# Reshaping a nanobody against an SCP2 domain

The target, an SCP2 domain-containing protein from Chloroflexota: MSFFSSSQQFYATARALFDQVQAEYPQAAEDVRKAKLLIRFNCTDPDAIIMINGRKKPASVTYGENRIRPEVDVDLTTDTLHYILLGELRLAKALKTKELKVHGPMRKVLAVTELFHQCQAIYPRILREQGLIL

The starting nanobody: QVQLVETGGGLVQAGGSLRLSCAASGNISDDYIMGWYRQAPGKQRELVAAIFLPDYIDYADSVQGRFTISRDNAKNAVYLQMNSLTPEDTAVYFCNAKLFYRSRGDGKYDYWGQGTQVTVSS

Computed backbone of the complex, before any changes:
């Protein structure tokens, strides 16, 4: 049984997370913007698509289907993303078990390191604010 | 807690080869992305090659097909085989270990070596 009960709940949580990271750590997206990175997350269970577009100033995030072709394309369940963000699922393990699939050049993937770390730092607070954990 | 030491740099004629080694004094698990960066005088540091898992390797366009990164977790080491060297490869080469997975533990998540000079004469 997945942690997120619907695509709407997942999208609301993701939107709150990225908005808060941009508000609290506007420098975190700088590497993504400087790299002009286009990265897409194709989530299942529930279905969701998130695109981070570093070719805009400021970098933008879209939720749902879009026509932009990504440079880095990531496949995972929403549970996999959830436990990675909580630090409860190791990245190397997720890749080895194919719970996480990443397609695209590693140098572009490295551009999200700081943004990812800030998302990890803020994510538990977002979950509490959305009423999803105590 | 992780110290990285590069060896294998030196002077080589164009067309020659060098093998750089990076020995880690602490445990570098599968969770670290290991990389080689280089910095030429007056230029910004640039990624040369990165390795996470055997299936997750990337190279800068300028070195693709000439350089090979590899990793030996049993020896706690990372290597860069550099072939067909040109004077444009002249730089200080740095080993890097970067951890994406953060926990509440102490310690650094991004470690750098001191660098090793590679000079390619024409």
């Amino acid at each position: 049984m997945s942690f997120f009960s619907s695509s709407q709940q997942f999208y609301a949580t993701a939107r709150a997370l990225f908005d808060q990271v941009q508000a609290e750590y506007p420098q975190a997206a700088e590497d993504v913007r400087k790299a002009k990175l286009l990265i897409r997350f194709n989530c299942t269970d529930p279905d969701a698509i998130i695109m981070i577009n570093g070719r805009k100033k400021p970098a933008s995030v879209t939720y749902g289907e879009n026509r932009i072709r990504p440079e880095v394309d990531v496949d995972l369940t929403t549970d996999t993303l959830h436990y990675i963000l909580l630090g409860e699922l190791r990245l190397a393990k997720a890749l080895k078990t194919k719970e996480l699939k990443v397609h695209g050049p590693m140098r572009k993937v490295l551009a999200v390191t700081e943004l990812f770390h800030q998302c990890q730092a803020i994510y538990p607070r977002i979950l509490r604010e959305q009423g999803l954990i105590l | 807690q992780v110290q990285l030491v590069e060896t294998g740099g030196g002077l080589v004629q164009a067309g020659g080869s060098l093998r750089l080694s990076c020995a880690a004094s602490g445990n570098i698990s599968d969770d670290y992305i290991m990389g080689w960066y280089r910095q030429a005088p007056g230029k910004q540091r640039e990624l040369v090659a990165a390795i996470f898992l055997p299936d997750y390797i990337d190279y800068a366009d300028s070195v693709q097909g000439r350089f090979t990164i590899s990793r030996d977790n049993a020896k706690n080491a990372v290597y860069l085989q550099m072939n067909s060297l040109t004077p444009e490869d002249t730089a200080v080469y740095f080993c890097n270990a970067k951890l994406f997975y953060r926990s509440r533990g102490d310690g650094k998540y991004d470690y750098w070596g001191q660098g090793t000079q590679v000079t390619v004469s024409s």

The site is mostly helical. Target residues L91, L95, M106 and L110 form a hydrophobic surface, bordered by the basic R90, K96 and R107 and the polar T113 and H117. Both chains are numbered sequentially, without an antibody numbering scheme.

All structures here, and all verdicts on whether a swap strengthens, weakens or maintains binding, come from computation rather than experiment. Each variant is compared with the parent, the best design up to that point.

## A50L

What happens when the binder's CDR2 alanine grows into leucine?

Result: Predicted affinity rises. Alanine only grazes target M106 and L110, whereas leucine rests against both and reaches R107. The larger hydrophobic side chain probably fills spare room at the interface. This variant becomes the parent.

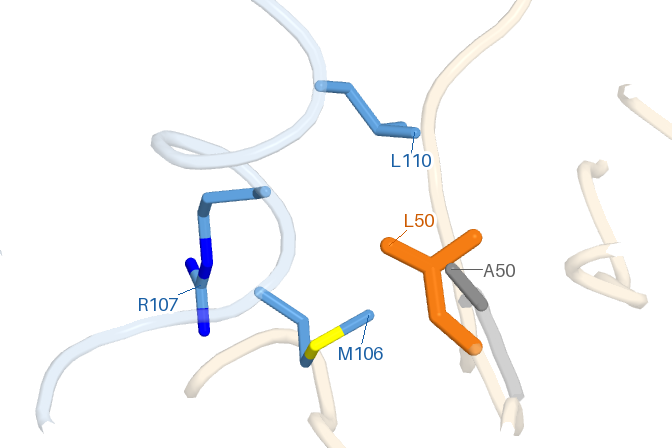
A50L beside target M106, R107 and L110, with the old side chain gray, the new one orange and target residues blue. Each close-up shows one of several predicted models, with close polar atoms joined by dashes; a bond that most other predictions lack is treated as absent in the text.

## Y56L

How does leucine compare with this CDR2 tyrosine?

Result: Predicted affinity falls, and the parent stays. Tyrosine spans target L95, V102 and M106, but leucine reaches only L95. Binder D58 also stops packing against target M106. These losses may contribute, though they need not be the cause.

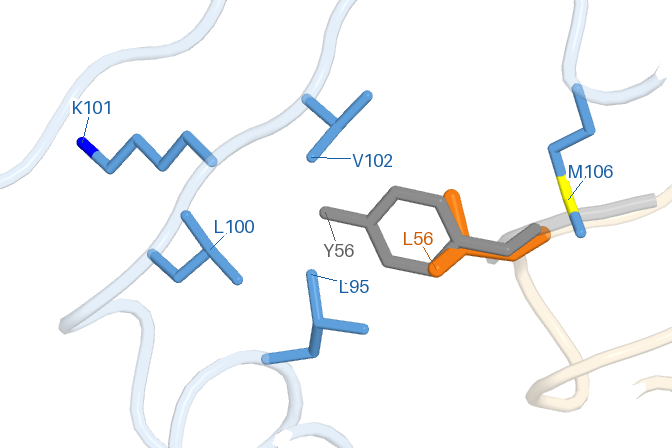
Y56L with target L95, V102 and M106.

## L50D+L53E

What if two CDR2 leucines become acidic?

Result: Predicted affinity drops sharply, so both leucines remain. Binder D50 gives up target M106 and L110 and hardly meets R107, while binder E53 keeps target K96 but loses L95. Salt bridges to target R90 and R107 also disappear. Charges probably suit this hydrophobic surface poorly despite its basic rim, but neither swap is tested alone.

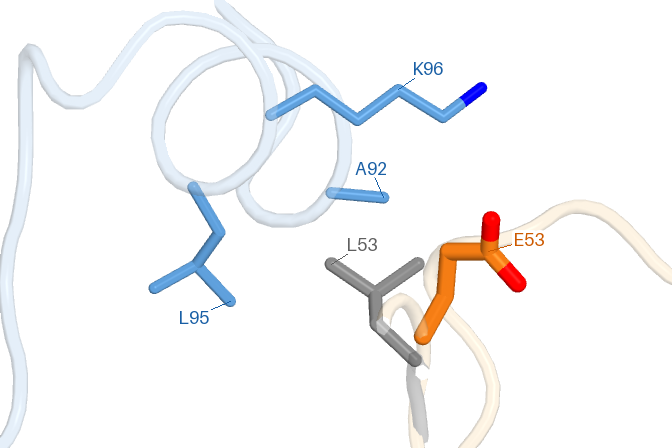
L53E with target A92, L95 and K96.

## S29M+R102E

How does the binder fare with methionine in CDR1 and a reversed charge in CDR3?

Result: The pair lowers predicted affinity and is set aside. Binder S29 brushes target R90, whereas methionine finds no lasting partner. Binder E102 still lies against target H117 and adds a backbone hydrogen bond to Q120. Meanwhile, binder D30 and D31 lose polar links to target R90 and A92, respectively. Which swap is responsible is unclear.

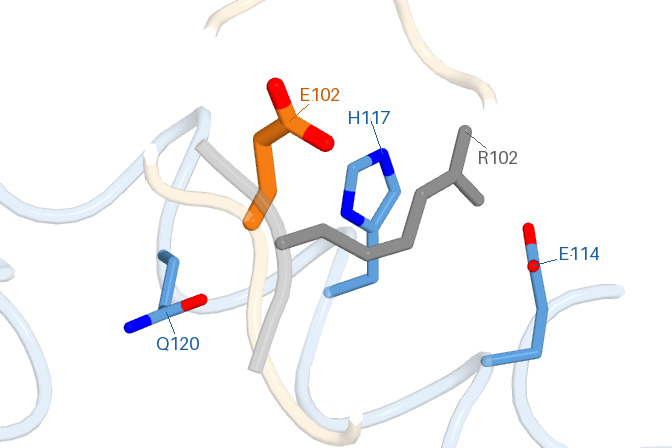
R102E with target E114, H117 and Q120.

## Y101Q

What does glutamine do in place of this CDR3 tyrosine?

Result: Predicted affinity rises, making this the new parent. Tyrosine hydrogen-bonds to the backbone of target G87 and leans on G87 and Q120. Glutamine instead bonds to the backbones of target I84, L89 and L91, as well as to R90, and nestles against R90, L91 and F116.

Its slender amide can both donate and accept hydrogen bonds, which likely suits these backbone groups. That appears to outweigh the polar links lost by binder D30 and D31.

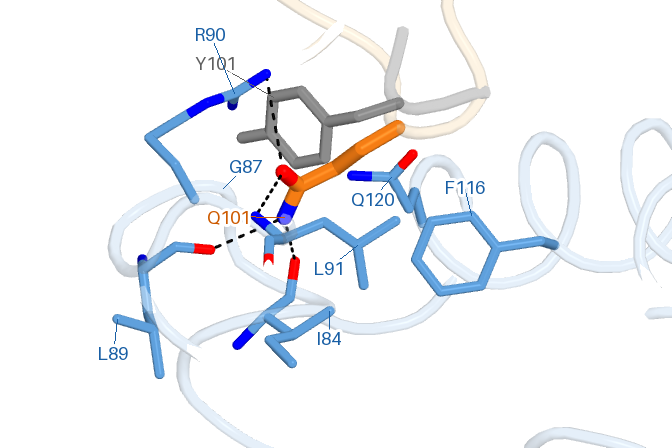
Y101Q with target I84, G87, L89, R90, L91 and F116.

## Y59W

Does a larger ring at this CDR2 position matter?

Result: Predicted affinity holds steady, and tyrosine is kept. Either residue hydrogen-bonds to target R107 through its own backbone, so the extra bulk adds no contact.

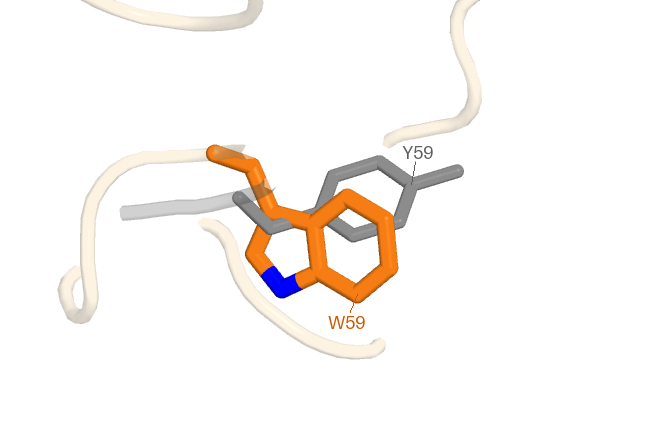
Y59W, with no target residue close enough to be drawn.

## K98H+F100L

What follows when CDR3 trades lysine for histidine and phenylalanine for leucine?

Result: Predicted affinity goes up, and both swaps enter the parent. Binder K98 contacts only target L110, while histidine also packs against T113 and hydrogen-bonds to it. Binder L100 loses phenylalanine's contacts with target V109 and V112 but keeps L91, T113, F116 and the backbone bond to H117.

Histidine's polar ring may complement the threonine, and leucine may fit more comfortably. Their separate contributions are unknown.

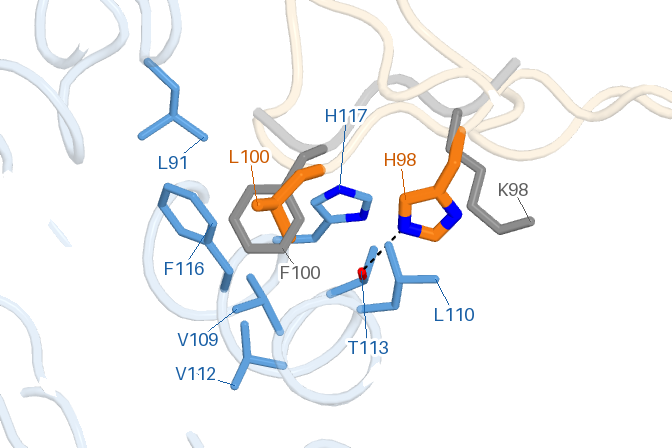
K98H+F100L with target L91, L110, T113, F116 and H117.

## D31N+D58E

What comes of neutralizing a CDR1 aspartate while lengthening one in CDR2?

Result: There is little change in predicted affinity, so the parent stands. Binder N31 cannot make aspartate's salt bridge to target R90. Binder E58 keeps the bridge to target R107 and packs more widely, against P105, M106 and R107, but drops the bond to R107's backbone. Binder I33 and F52 lose touch with target M106. Gains and losses may cancel.

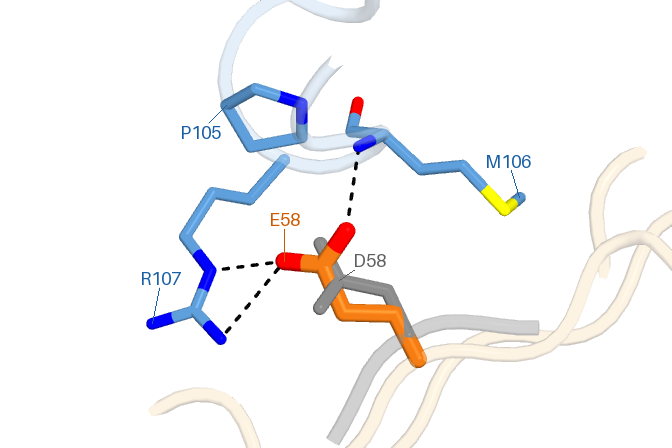
D58E with target P105, M106 and R107.

## Y56V

How does a short, branched side chain perform at this CDR2 position?

Result: Predicted affinity is essentially unchanged, and tyrosine stays. Valine retains target M106 but not L95 or V102. Elsewhere, binder F52 loses target M106 and binder Y109 gains a hydrogen bond to target E114. A ring is evidently dispensable in this parent, which differs from the one that received leucine.

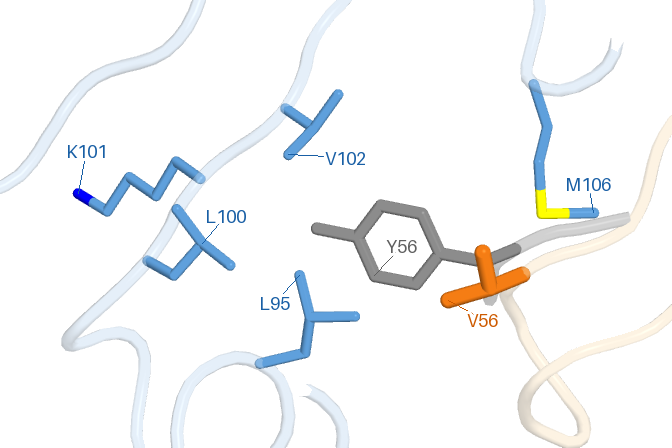
Y56V with target L95, V102 and M106.

## L53K+L99Y

What is the effect of lysine in CDR2 together with tyrosine in CDR3?

Result: Predicted affinity falls steeply, and neither swap is kept. Binder L53 lies against target A92, L95 and K96, whereas lysine just skims L95. Binder Y99 preserves the backbone bond to target H117. Binder D30 loses its salt bridge to target K96, and binder F52 and Y56 lose hydrophobic contacts.

Lysine is a plausible culprit, bringing positive charge near target K96 and a nonpolar patch, but the tyrosine could contribute too.

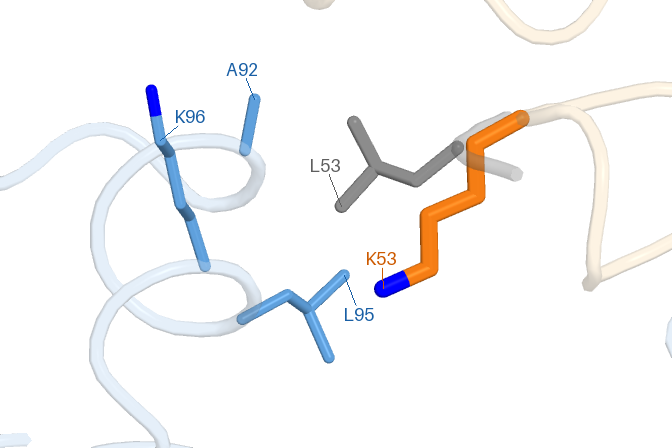
L53K with target A92, L95 and K96.

## Q101P+R102V

What if two neighboring polar residues in CDR3 become proline and valine?

Result: A large fall in predicted affinity leaves the parent in place. Binder P101 touches target F116 and H117 but makes none of glutamine's hydrogen bonds. Binder V102 keeps the backbone bond to target Q120, losing the one to R90 and the contact with H117. Binder L100 also slips off target T113 and F116.

Proline has no hydrogen bond donor and restricts the backbone, so it may unsettle the loop, although valine's share is unresolved.

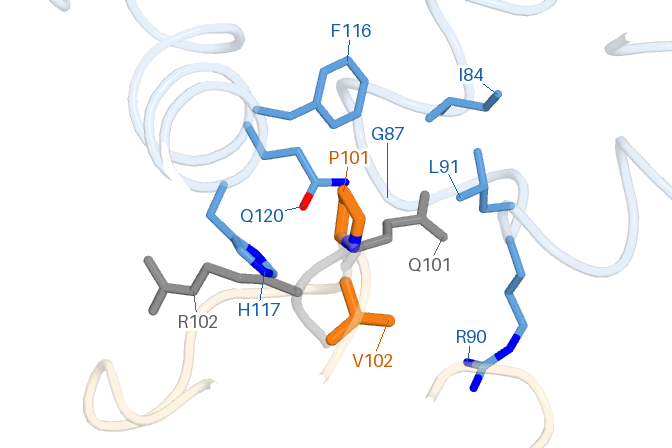
Q101P+R102V with target I84, R90, L91, F116, H117 and Q120.

## D31E

Does the length of this CDR1 acid matter?

Result: Predicted affinity stays level, and aspartate remains. Glutamate preserves the salt bridge to target R90 and adds some packing against it, with no evident benefit.

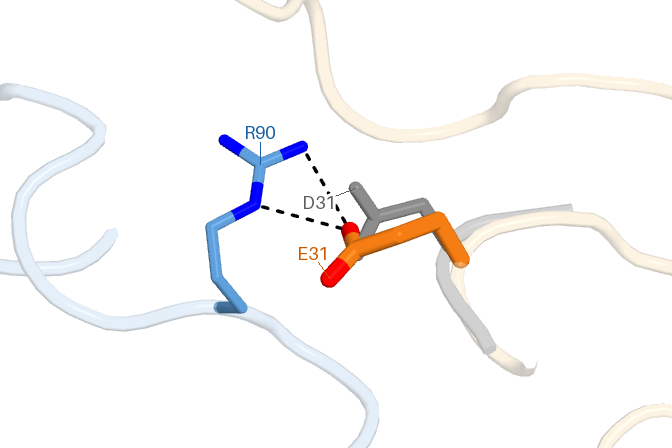
D31E with target R90.

## Y109H

How does histidine compare with the tyrosine late in CDR3?

Result: The swap leaves predicted affinity about the same and is not adopted. Tyrosine covers target T113 and H117, and the smaller ring only H117. The lost contact seems to count for little.

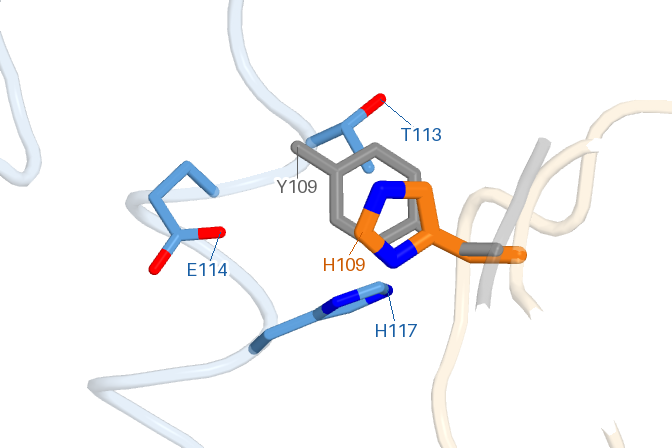
Y109H with target T113, E114 and H117.

## Y56F

What happens when this CDR2 ring loses its hydroxyl?

Result: Predicted affinity barely moves, so the parent is retained. Phenylalanine keeps target L95 but loses V102 and M106. Leucine shows that same pattern with a fall in predicted affinity, so these contacts alone do not explain the outcomes at this position.

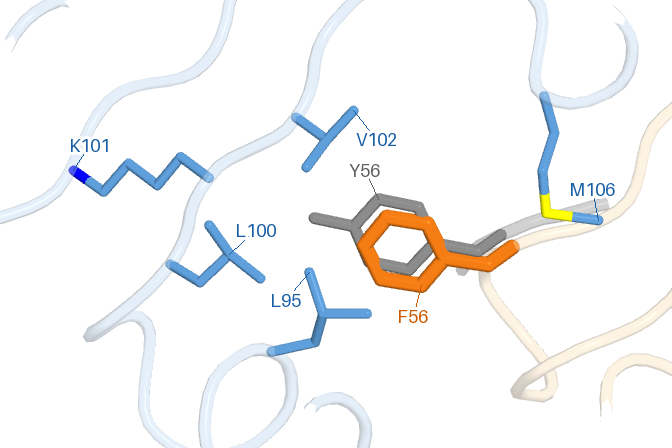
Y56F with target L95, V102 and M106.

## L100T

How does threonine serve in place of this CDR3 leucine?

Result: Predicted affinity declines, and leucine stays. Threonine keeps the backbone bond to target H117 but no longer packs against L91, T113 or F116. Binder R102 also loses its backbone bond to target R90. Threonine is probably too short and polar for a space that leucine or phenylalanine can occupy.

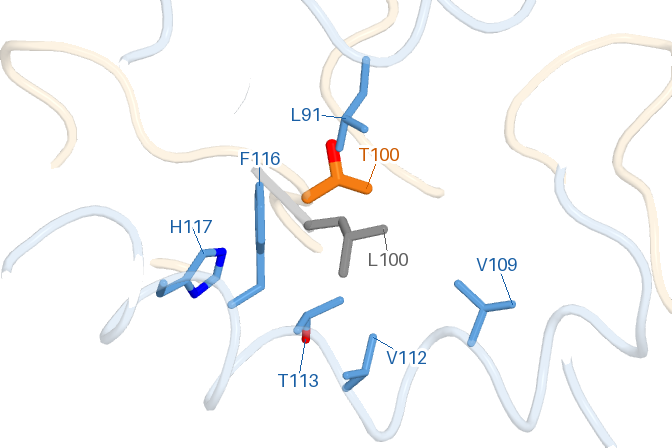
L100T with target L91, T113, F116 and H117.

## S103G

What does removing this CDR3 side chain do?

Result: No clear shift in predicted affinity follows, and serine is kept. Both residues merely brush target R90, suggesting a peripheral role. A few contacts with target A92 and L110 lapse elsewhere without apparent cost.

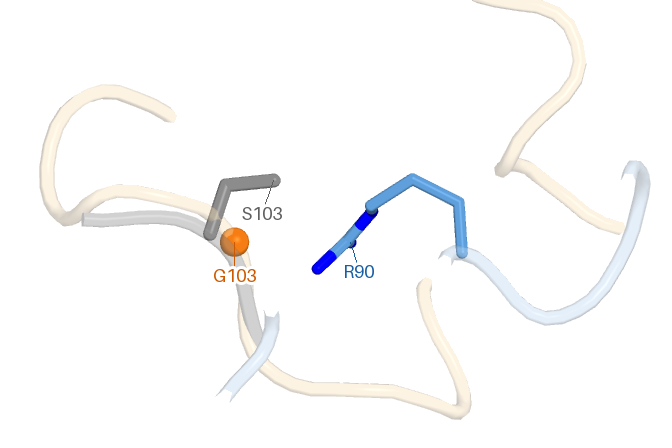
S103G with target R90.

## D30V

What if this CDR1 aspartate becomes hydrophobic?

Result: Predicted affinity is much as before, and the swap is not carried forward. Valine gives up the salt bridge to target K96 and most contact with A92. The bridge may be worth little because water competes for charges at the rim.

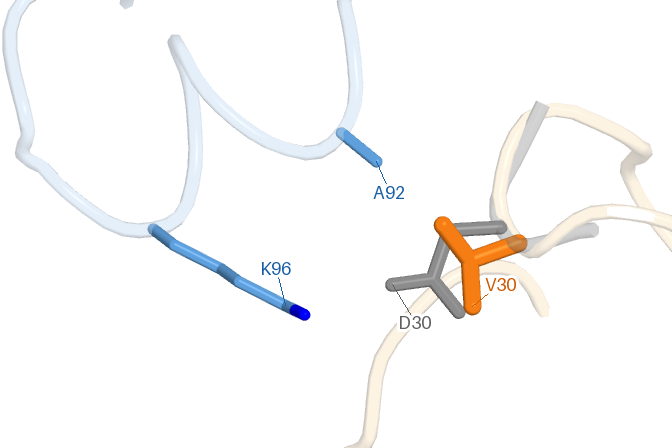
D30V with target A92 and K96.

## The final design

The best design carries A50L+K98H+F100L+Y101Q. Its predicted affinity is far above that of the starting nanobody, and its interface is modelled with confidence.

Its sequence: QVQLVETGGGLVQAGGSLRLSCAASGNISDDYIMGWYRQAPGKQRELVALIFLPDYIDYADSVQGRFTISRDNAKNAVYLQMNSLTPEDTAVYFCNAHLLQRSRGDGKYDYWGQGTQVTVSS

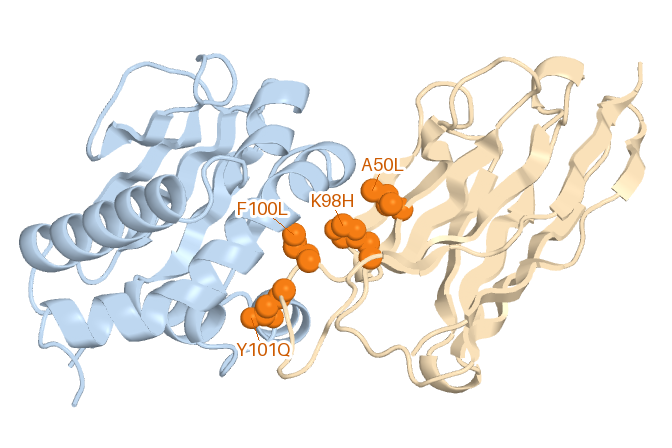
The final complex, with the target pale blue, the binder pale orange and side chains that differ from the start as orange spheres.

## What this target wants

The predictions favor hydrophobic coverage of target L91, L95, M106 and L110, supplied by binder I33, L50, F52, L53 and L100. Leucine does better than alanine at binder position 50. Position 56 accepts tyrosine, phenylalanine or valine, although leucine fares worse in an earlier parent.

In CDR3, the models favor glutamine at 101 for its hydrogen bonds to the target's backbone, and histidine at 98 paired with leucine at 100. Binder D58 bridges to target R107, and glutamate can do the same. The CDR1 salt bridges each appear dispensable, and binder positions 59, 103 and 109 tolerate the swaps tried.

The predictions argue against a small polar residue at binder position 100. They also disfavor charges at 50 and 53, proline at 101 and replacing R102, though that evidence comes only from paired swaps.